# Reshaping a nanobody against an ImmA/IrrE metallo-endopeptidase

The target is a bacterial metallo-endopeptidase of the ImmA/IrrE family, possibly just one domain of the full protein.

Target sequence: MDPIRRPPDLLVSAKQFLAWDRFPDLAIQLIRLDRPVGYFFPQGNAHPTVLLFYTDDRVREALFLLFHEVGHYLDEDTPAGSADPDLEAEQRAWRTGKELLAEFCEKEGLPLEWLSAYEDFARASLETYREKMR

Starting nanobody: QVQLQESGGGLVQAGGSLRLSCAASGSISSDAFMGWYRQAPGKQREFVAISSGGSTAYAGSVKGRFTISRDNAKNTVYLQMNSLEPEDTAVYYCNVLQGLRGYWGQGTQVTVSA

Modelled complex:
Amino acid sequence: MDPIRRPPDLLVSAKQFLAWDRFPDLAIQLIRLDRPVGYFFPQGNAHPTVLLFYTDDRVREALFLLFHEVGHYLDEDTPAGSADPDLEAEQRAWRTGKELLAEFCEKEGLPLEWLSAYEDFARASLETYREKMR
Amino acid sequence: QVQLQESGGGLVQAGGSLRLSCAASGSISSDAFMGWYRQAPGKQREFVAISSGGSTAYAGSVKGRFTISRDNAKNTVYLQMNSLEPEDTAVYYCNVLQGLRGYWGQGTQVTVSA
Repeated sequence: MDPIRRPPDLLVSAKQFLAWDRFPDLAIQLIRLDRPVGYFFPQGNAHPTVLLFYTDDRVREALFLLFHEVGHYLDEDTPAGSADPDLEAEQRAWRTGKELLAEFCEKEGLPLEWLSAYEDFARASLETYREKMR
Repeated sequence: QVQLQESGGGLVQAGGSLRLSCAASGSISSDAFMGWYRQAPGKQREFVAISSGGSTAYAGSVKGRFTISRDNAKNTVYLQMNSLEPEDTAVYYCNVLQGLRGYWGQGTQVTVSA
């Protein structure tokens, strides 16, 4: 693979919207790999960071994960260095991410059905989480 | 409930090599992301290398010098670091991403002297 290829324009625009325009202390790293996955790690006094792994053929799913992880960054109830997120924290992150995604979709002229798709994706993720906790 | 233990850090002269190891306890899927990150003083934690399934990715600053490899039978990931430079000095962290959870090790210090 060629790791120097530029990320998809949609993800670059979302990074600019989230980090440069809204949350200047947040670092967002876009890393091409074999499937989409997002991760947020708070650092005590270091810069908070979202890592977003993506593939060129699943860009919308990566976008949804990006907004979810920024939801964790904004969650006042998430302790620094948390290793054990709970179901309520995941629910809050998905809700906050949806609010930001709605603003981004309006700004970019993206279809309203993307918000419905985000909700479906969040529901599936939460159901998988509930099954692992049983 | 994955616990990670890094080893192999230390002091090395520029141009030298080190091999980091990270052993994971617990059940790790072969398609989990296992990788290496680093944090220099006063800087944010940055991506170094990752392995998932048969795929790997590297930060541009280490490509060609560092090699990640993985032994699924031992639940262990390795980082072979060659041609080390003083700018590689950092605490190196092992990370596992599986499902919705991320697990971090305590970190191992790598110091590269001129």

The site spans target strands carrying Ile31, Val37, Tyr39, Phe41, Leu51 and Phe53, along with a loop formed by Leu33, Asp34 and Arg35. Numbering runs sequentially along each chain and follows no antibody scheme.

Each step applies one or more substitutions to the best design so far, the current lead. All structures here, and every gain, loss or tie, are computed estimates rather than measurements.

## S52A

Ser52 in the nanobody's CDR2 hydrogen-bonds to the target's Asp34 and Arg35. What happens without its hydroxyl?

The modelled interface holds about steady, and the starting design remains the lead. Ala52 only grazes the target loop, but the binder's Ser55 gains a hydrogen bond to target Asp34, which may compensate.

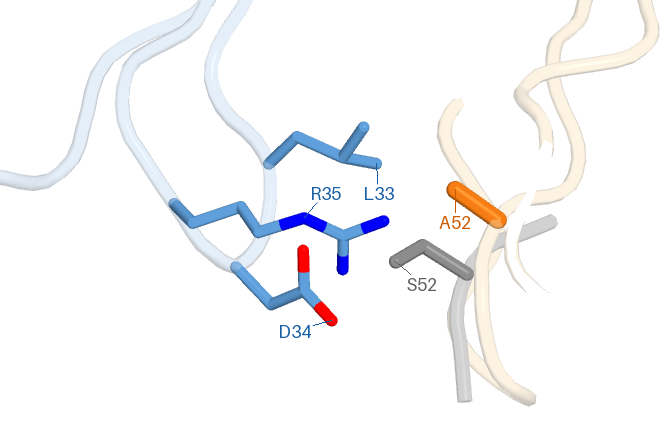
S52A beside target Leu33, Asp34 and Arg35, with the old side chain gray, the new one orange and target residues blue. Dashes in these pictures mark polar contacts in a single prediction; the text goes by what most predictions agree on, which may be fewer bonds.

## I50D

Ile50, also in CDR2, rests against the target's Leu33 and Phe53. How does aspartate fare there?

The modelled interface deteriorates, and no reliable binding pose emerges. A likely reason is the cost of burying a charge against hydrophobic side chains.

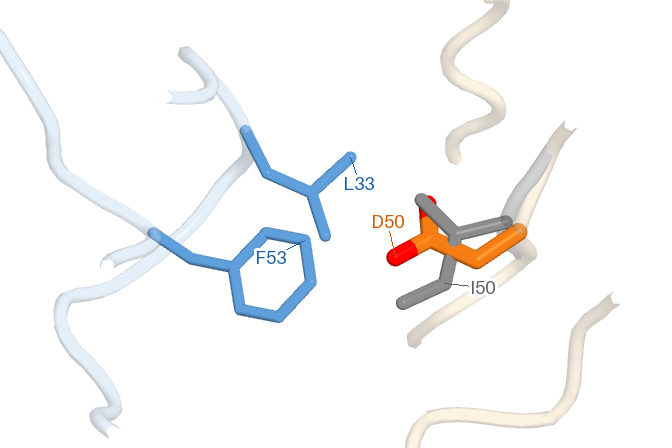
I50D laid onto the earlier design's pose, near target Leu33 and Phe53.

## F33W/I50Y/L97V

Phe33 in CDR1 touches target Leu33, Arg35 and Val37. The binder's Ile50 meets target Leu33 and Phe53, and Leu97 in CDR3 meets target Tyr39 and Phe53. What if the first two grow and the third shrinks?

Together they make the modelled interface deteriorate. The nanobody cannot be placed with confidence, so disrupted packing around target Phe53 is only a guess.

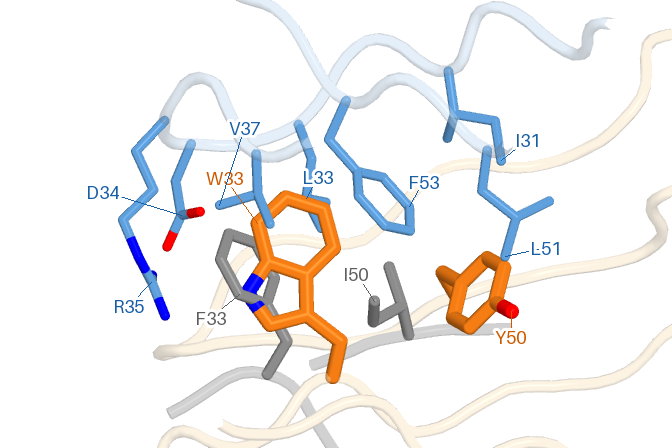
F33W and I50Y among target Ile31, Leu33, Val37, Leu51 and Phe53.

## L97V

What does valine alone do in place of the binder's Leu97, which lies against target Tyr39 and Phe53?

Again the modelled interface deteriorates, leaving the pose uncertain. Valine is shorter and branches closer to the backbone, so it may not reach both rings.

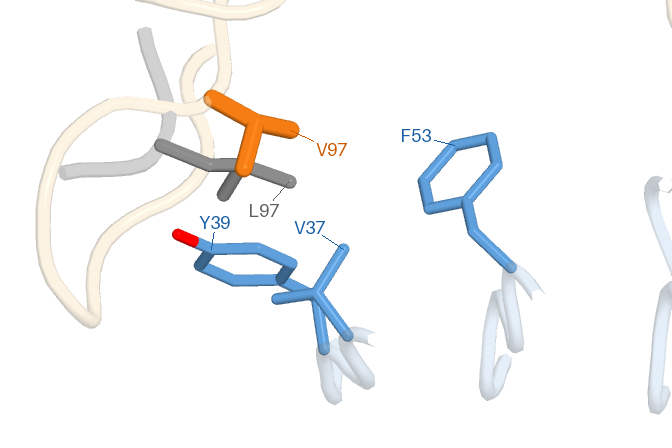
L97V with target Val37, Tyr39 and Phe53.

## S52F

Can phenylalanine replace the binder's Ser52, the hydrogen-bond partner of target Asp34 and Arg35?

With the ring in place, the modelled interface deteriorates and has no dependable pose. Since alanine is tolerated, crowding is a likelier cause than the missing hydroxyl.

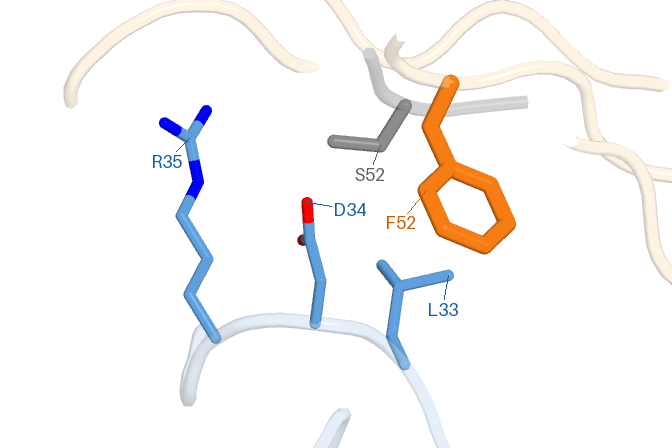
S52F next to target Leu33, Asp34 and Arg35.

## A57S

Ala57 in CDR2 makes only glancing contact with target Arg32 and Leu33. What does adding a hydroxyl do?

The modelled interface improves greatly, and this variant becomes the current lead. Ser57 hydrogen-bonds to the backbone of target Arg32. Elsewhere, framework Phe47 gains a backbone hydrogen bond to target Gln29, while the binder's Ser55 and Lys63 lose contact with target Asp34 and Pro3, respectively. Serine plausibly anchors CDR2 to the target strand while adding little bulk.

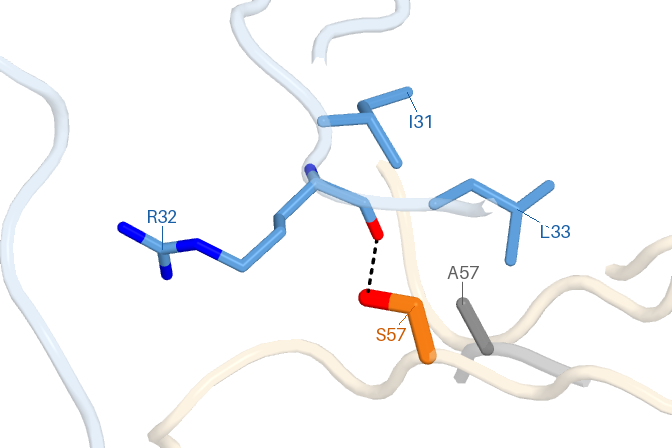
A57S alongside target Ile31, Arg32 and Leu33.

## S52K/S57L/G102Q

In the current lead, Ser52 contacts the target loop from Leu33 to Arg35, Ser57 bonds to target Arg32, and Gly102 in CDR3 has no consistent partner. What if all three get longer side chains?

The modelled interface deteriorates sharply, with no trustworthy pose. Leucine cannot make serine's hydrogen bond and lysine may crowd the loop, but their effects cannot be separated from glutamine's.

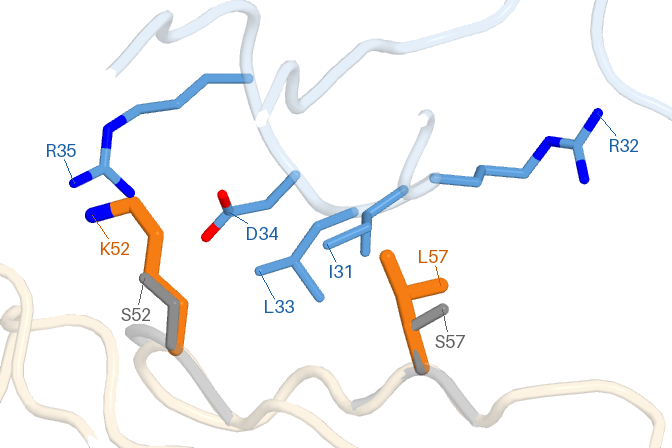
S52K and S57L laid onto the earlier design's pose, beside target Ile31 through Arg35.

## F33V

The binder's Phe33 now lies against target Leu33, Arg35, Val37 and Phe53. How does a smaller hydrophobic residue compare?

The modelled interface improves, so Val33 joins Ser57 in the current lead. Valine keeps only the contacts with target Leu33 and Phe53. Target Asp34 regains packing from the binder's Ser55 but loses its hydrogen bond with Ser52. These changes do not readily explain the gain.

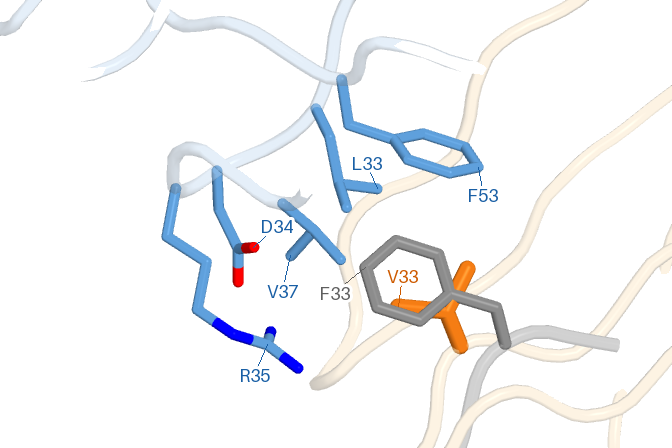
F33V facing target Leu33, Arg35, Val37 and Phe53.

## R101S

Arg101 in CDR3 forms a salt bridge with target Asp84. Can a small, neutral side chain take its place?

The modelled interface deteriorates, and arginine stays. Ser101 still hydrogen-bonds to target Asp84, which suggests that charge or reach matters. Framework Gln44 also picks up target Ala27, while the binder's Val33 loses target Leu33.

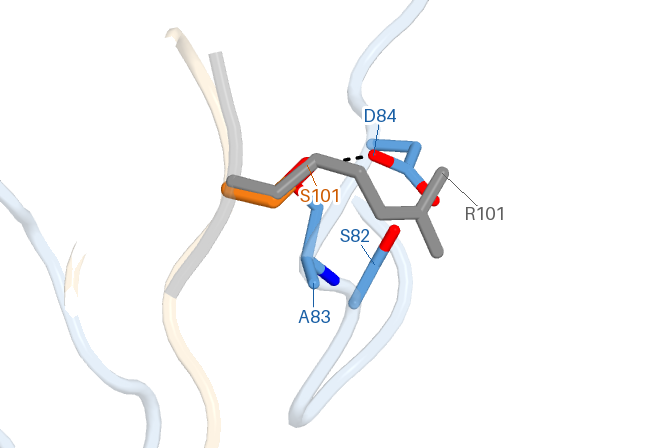
R101S near target Ser82, Ala83 and Asp84.

## L97V alongside Val33 and Ser57

The binder's Leu97 still touches target Tyr39 and Phe53. How does valine behave in this newer background?

Here the modelled interface deteriorates severely. Val97 keeps target Tyr39 but loses Phe53, supporting the idea that leucine's length lets it span both rings.

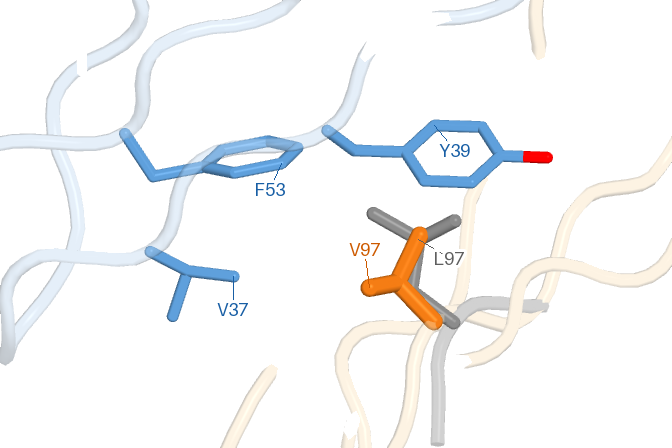
L97V shown against target Val37, Tyr39 and Phe53.

## V33F/T56W/L100G

The binder's Val33 touches target Leu33 and Phe53, Thr56 in CDR2 has no lasting contact, and Leu100 in CDR3 leans on target Tyr129. What comes of adding two aromatics and removing the leucine side chain?

The modelled interface improves, and all three substitutions pass into the current lead. The restored Phe33 recovers target Arg35 and Val37, and the binder's Ser52 bonds again to target Asp34. Trp56 merely brushes target Leu33, as Gly100 does target Lys132.

Because valine beat phenylalanine earlier, the restored ring cannot simply take the credit. Glycine may let CDR3 settle differently, but no variant isolates that effect.

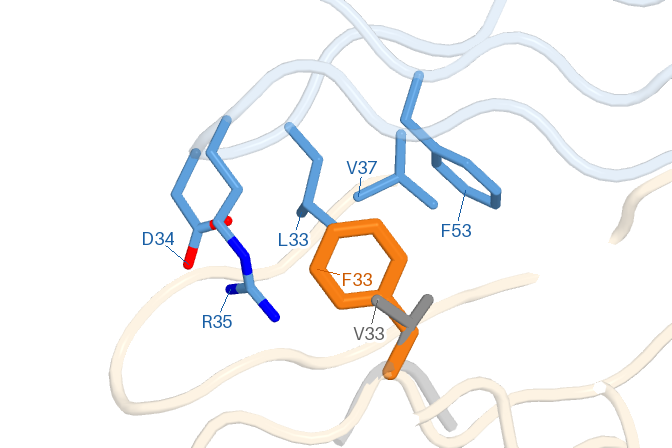
V33F with target Leu33, Arg35, Val37 and Phe53.

## S52N/G99W/R101N

The binder's Ser52 contacts target Leu33, Asp34 and Arg35. In CDR3, the Gly99 backbone hydrogen-bonds to target Lys132, and Arg101 pairs with target Asp84. How do two asparagines and a tryptophan fare?

The modelled interface deteriorates markedly. Asn52 retains only its bond to target Asp34, Trp99 trades the bond to target Lys132 for packing, and Asn101 replaces the salt bridge with a hydrogen bond. The binder's Ser55 and Leu97 gain contacts, but framework Arg45 and Trp104 let go of target Phe41 and Tyr39, respectively. The lost charge probably contributes, given the result for R101S.

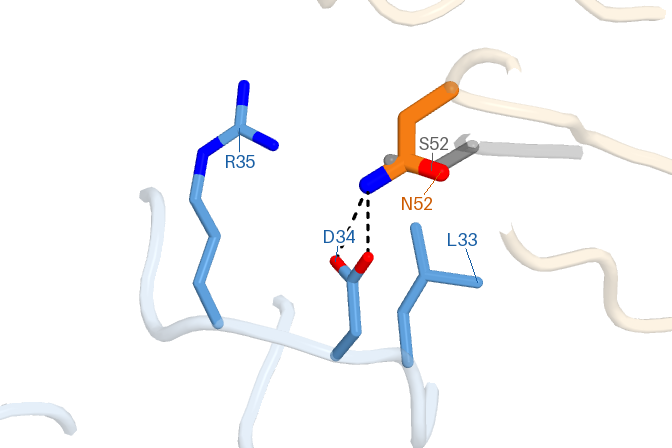
S52N beside target Leu33, Asp34 and Arg35.

## F33P/W56T/L97R

In the current lead, Phe33 covers target Leu33, Arg35, Val37 and Phe53, Trp56 skims target Leu33, and Leu97 spans target Tyr39 and Phe53. What do proline, threonine and arginine do in their places?

The result is a large deterioration of the modelled interface, with a shifted pose. Pro33 touches only target Arg35, Thr56 has no stable partner, and Arg97 meets target Val37 and bonds to the Gly38 backbone. Framework contacts rearrange, losing the backbone bonds to target Gln29. Withdrawing hydrophobic cover from target Phe53 may be part of the cause.

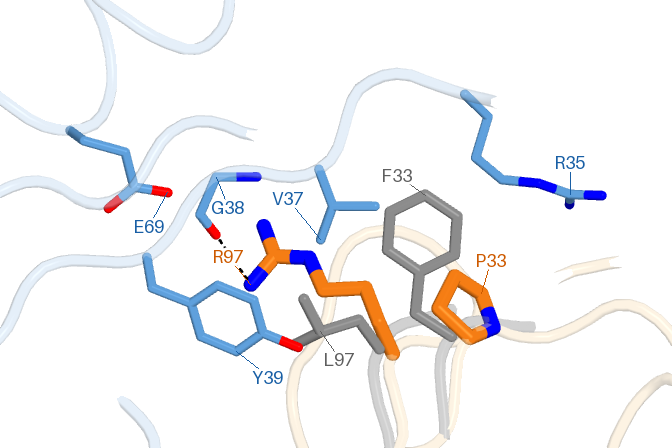
F33P and L97R near target Arg35, Val37, Gly38 and Tyr39, with the old binder laid onto the new pose.

## G102R

Gly102 in CDR3 lies just within reach of target Tyr39. What does a long, charged side chain bring?

The modelled interface deteriorates. Arg102 does find partners, packing against target Tyr39, bonding to the Gly38 backbone and forming a salt bridge with Glu69. But the pose moves: despite some new framework contacts, the binder's Phe33 loses target Phe53, Gln44 loses target His47, and Arg45 loses its backbone bond to target Gln29. The local gains seem to cost the wider fit.

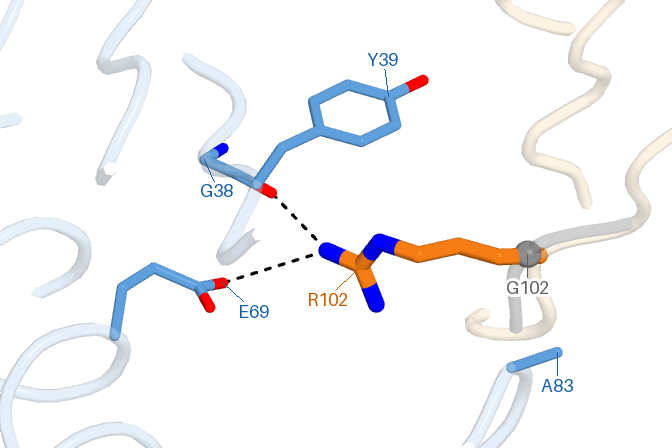
G102R with target Gly38, Tyr39 and Glu69, the old binder laid onto the new pose.

## D31F/S52F/L97H

Asp31 in CDR1 makes a backbone hydrogen bond to target Arg35. The binder's Ser52 engages the same loop, and Leu97 sits on target Tyr39 and Phe53. What if each becomes a ring?

The modelled interface deteriorates steeply, and the nanobody's placement is unresolved. S52F was already unfavorable alone, and histidine may be too polar for position 97. The share owed to D31F is unknown.

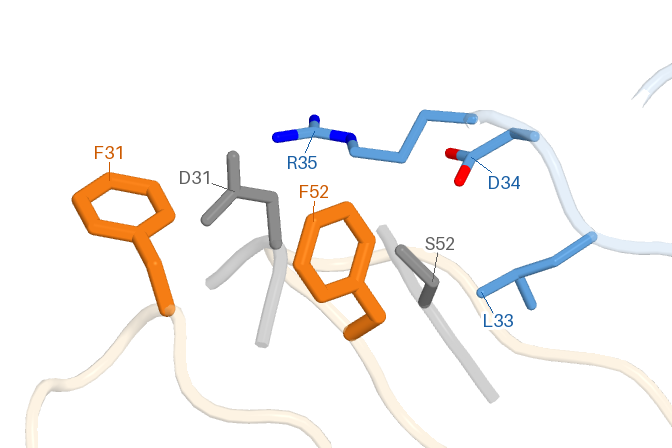
S52F and D31F around target Leu33, Asp34 and Arg35.

## F33Q/R101K/G102I

The binder's Phe33 contacts target Leu33, Arg35, Val37 and Phe53, Arg101 pairs with target Asp84, and Gly102 grazes target Tyr39. How do glutamine, lysine and isoleucine compare?

By a wide margin, the modelled interface deteriorates. Gln33 keeps only target Leu33, although Lys101 preserves the salt bridge. Ile102 settles on target Tyr39 and Phe41, while framework Trp104 loses the former and Arg45 the latter. Isoleucine may be competing with the framework, though the other substitutions could matter too.

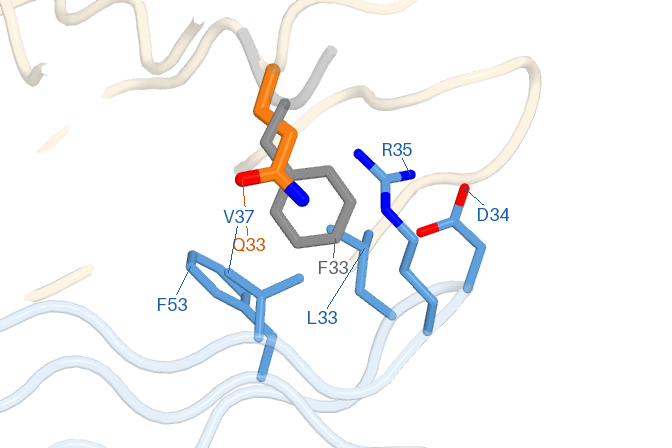
F33Q among target Leu33, Arg35, Val37 and Phe53.

## The resulting design: T56W/A57S/L100G

The best design overall comes from the V33F/T56W/L100G step. With position 33 back to phenylalanine, it differs from the start by T56W/A57S/L100G. Its modelled interface is greatly improved over the starting one and is predicted with confidence.

Final sequence: QVQLQESGGGLVQAGGSLRLSCAASGSISSDAFMGWYRQAPGKQREFVAISSGGSWSYAGSVKGRFTISRDNAKNTVYLQMNSLEPEDTAVYYCNVLQGGRGYWGQGTQVTVSA

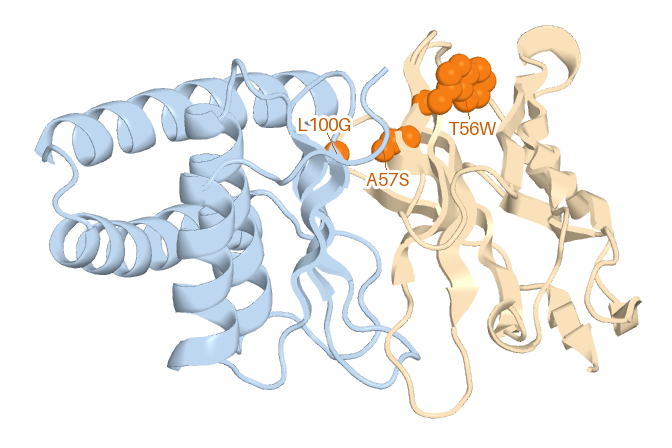
The final complex, with the target pale blue, the binder pale orange and side chains that differ from the start as orange spheres.

## What this target wants from a binder

The predictions favor a hydrophobic center, with binder positions 33, 50 and 97 gathered around target Phe53. That means isoleucine at 50, the reach of leucine at 97, and phenylalanine or valine at 33. Framework Tyr37, Arg45, Phe47 and Trp104 extend the cover across the target's strands.

Around that center, the models prefer serine at binder position 57 for bonding to the target's Arg32 backbone, arginine at 101 opposite target Asp84, a small residue at 52 and glycine at 102. The binder's Trp56 and Gly100 are supported only as part of a combination.

The predictions argue against aspartate at 50, bulk at 52, a shorter side chain at 97 and loss of the charge at 101. They also disfavor new contacts that come at the price of displacing the framework.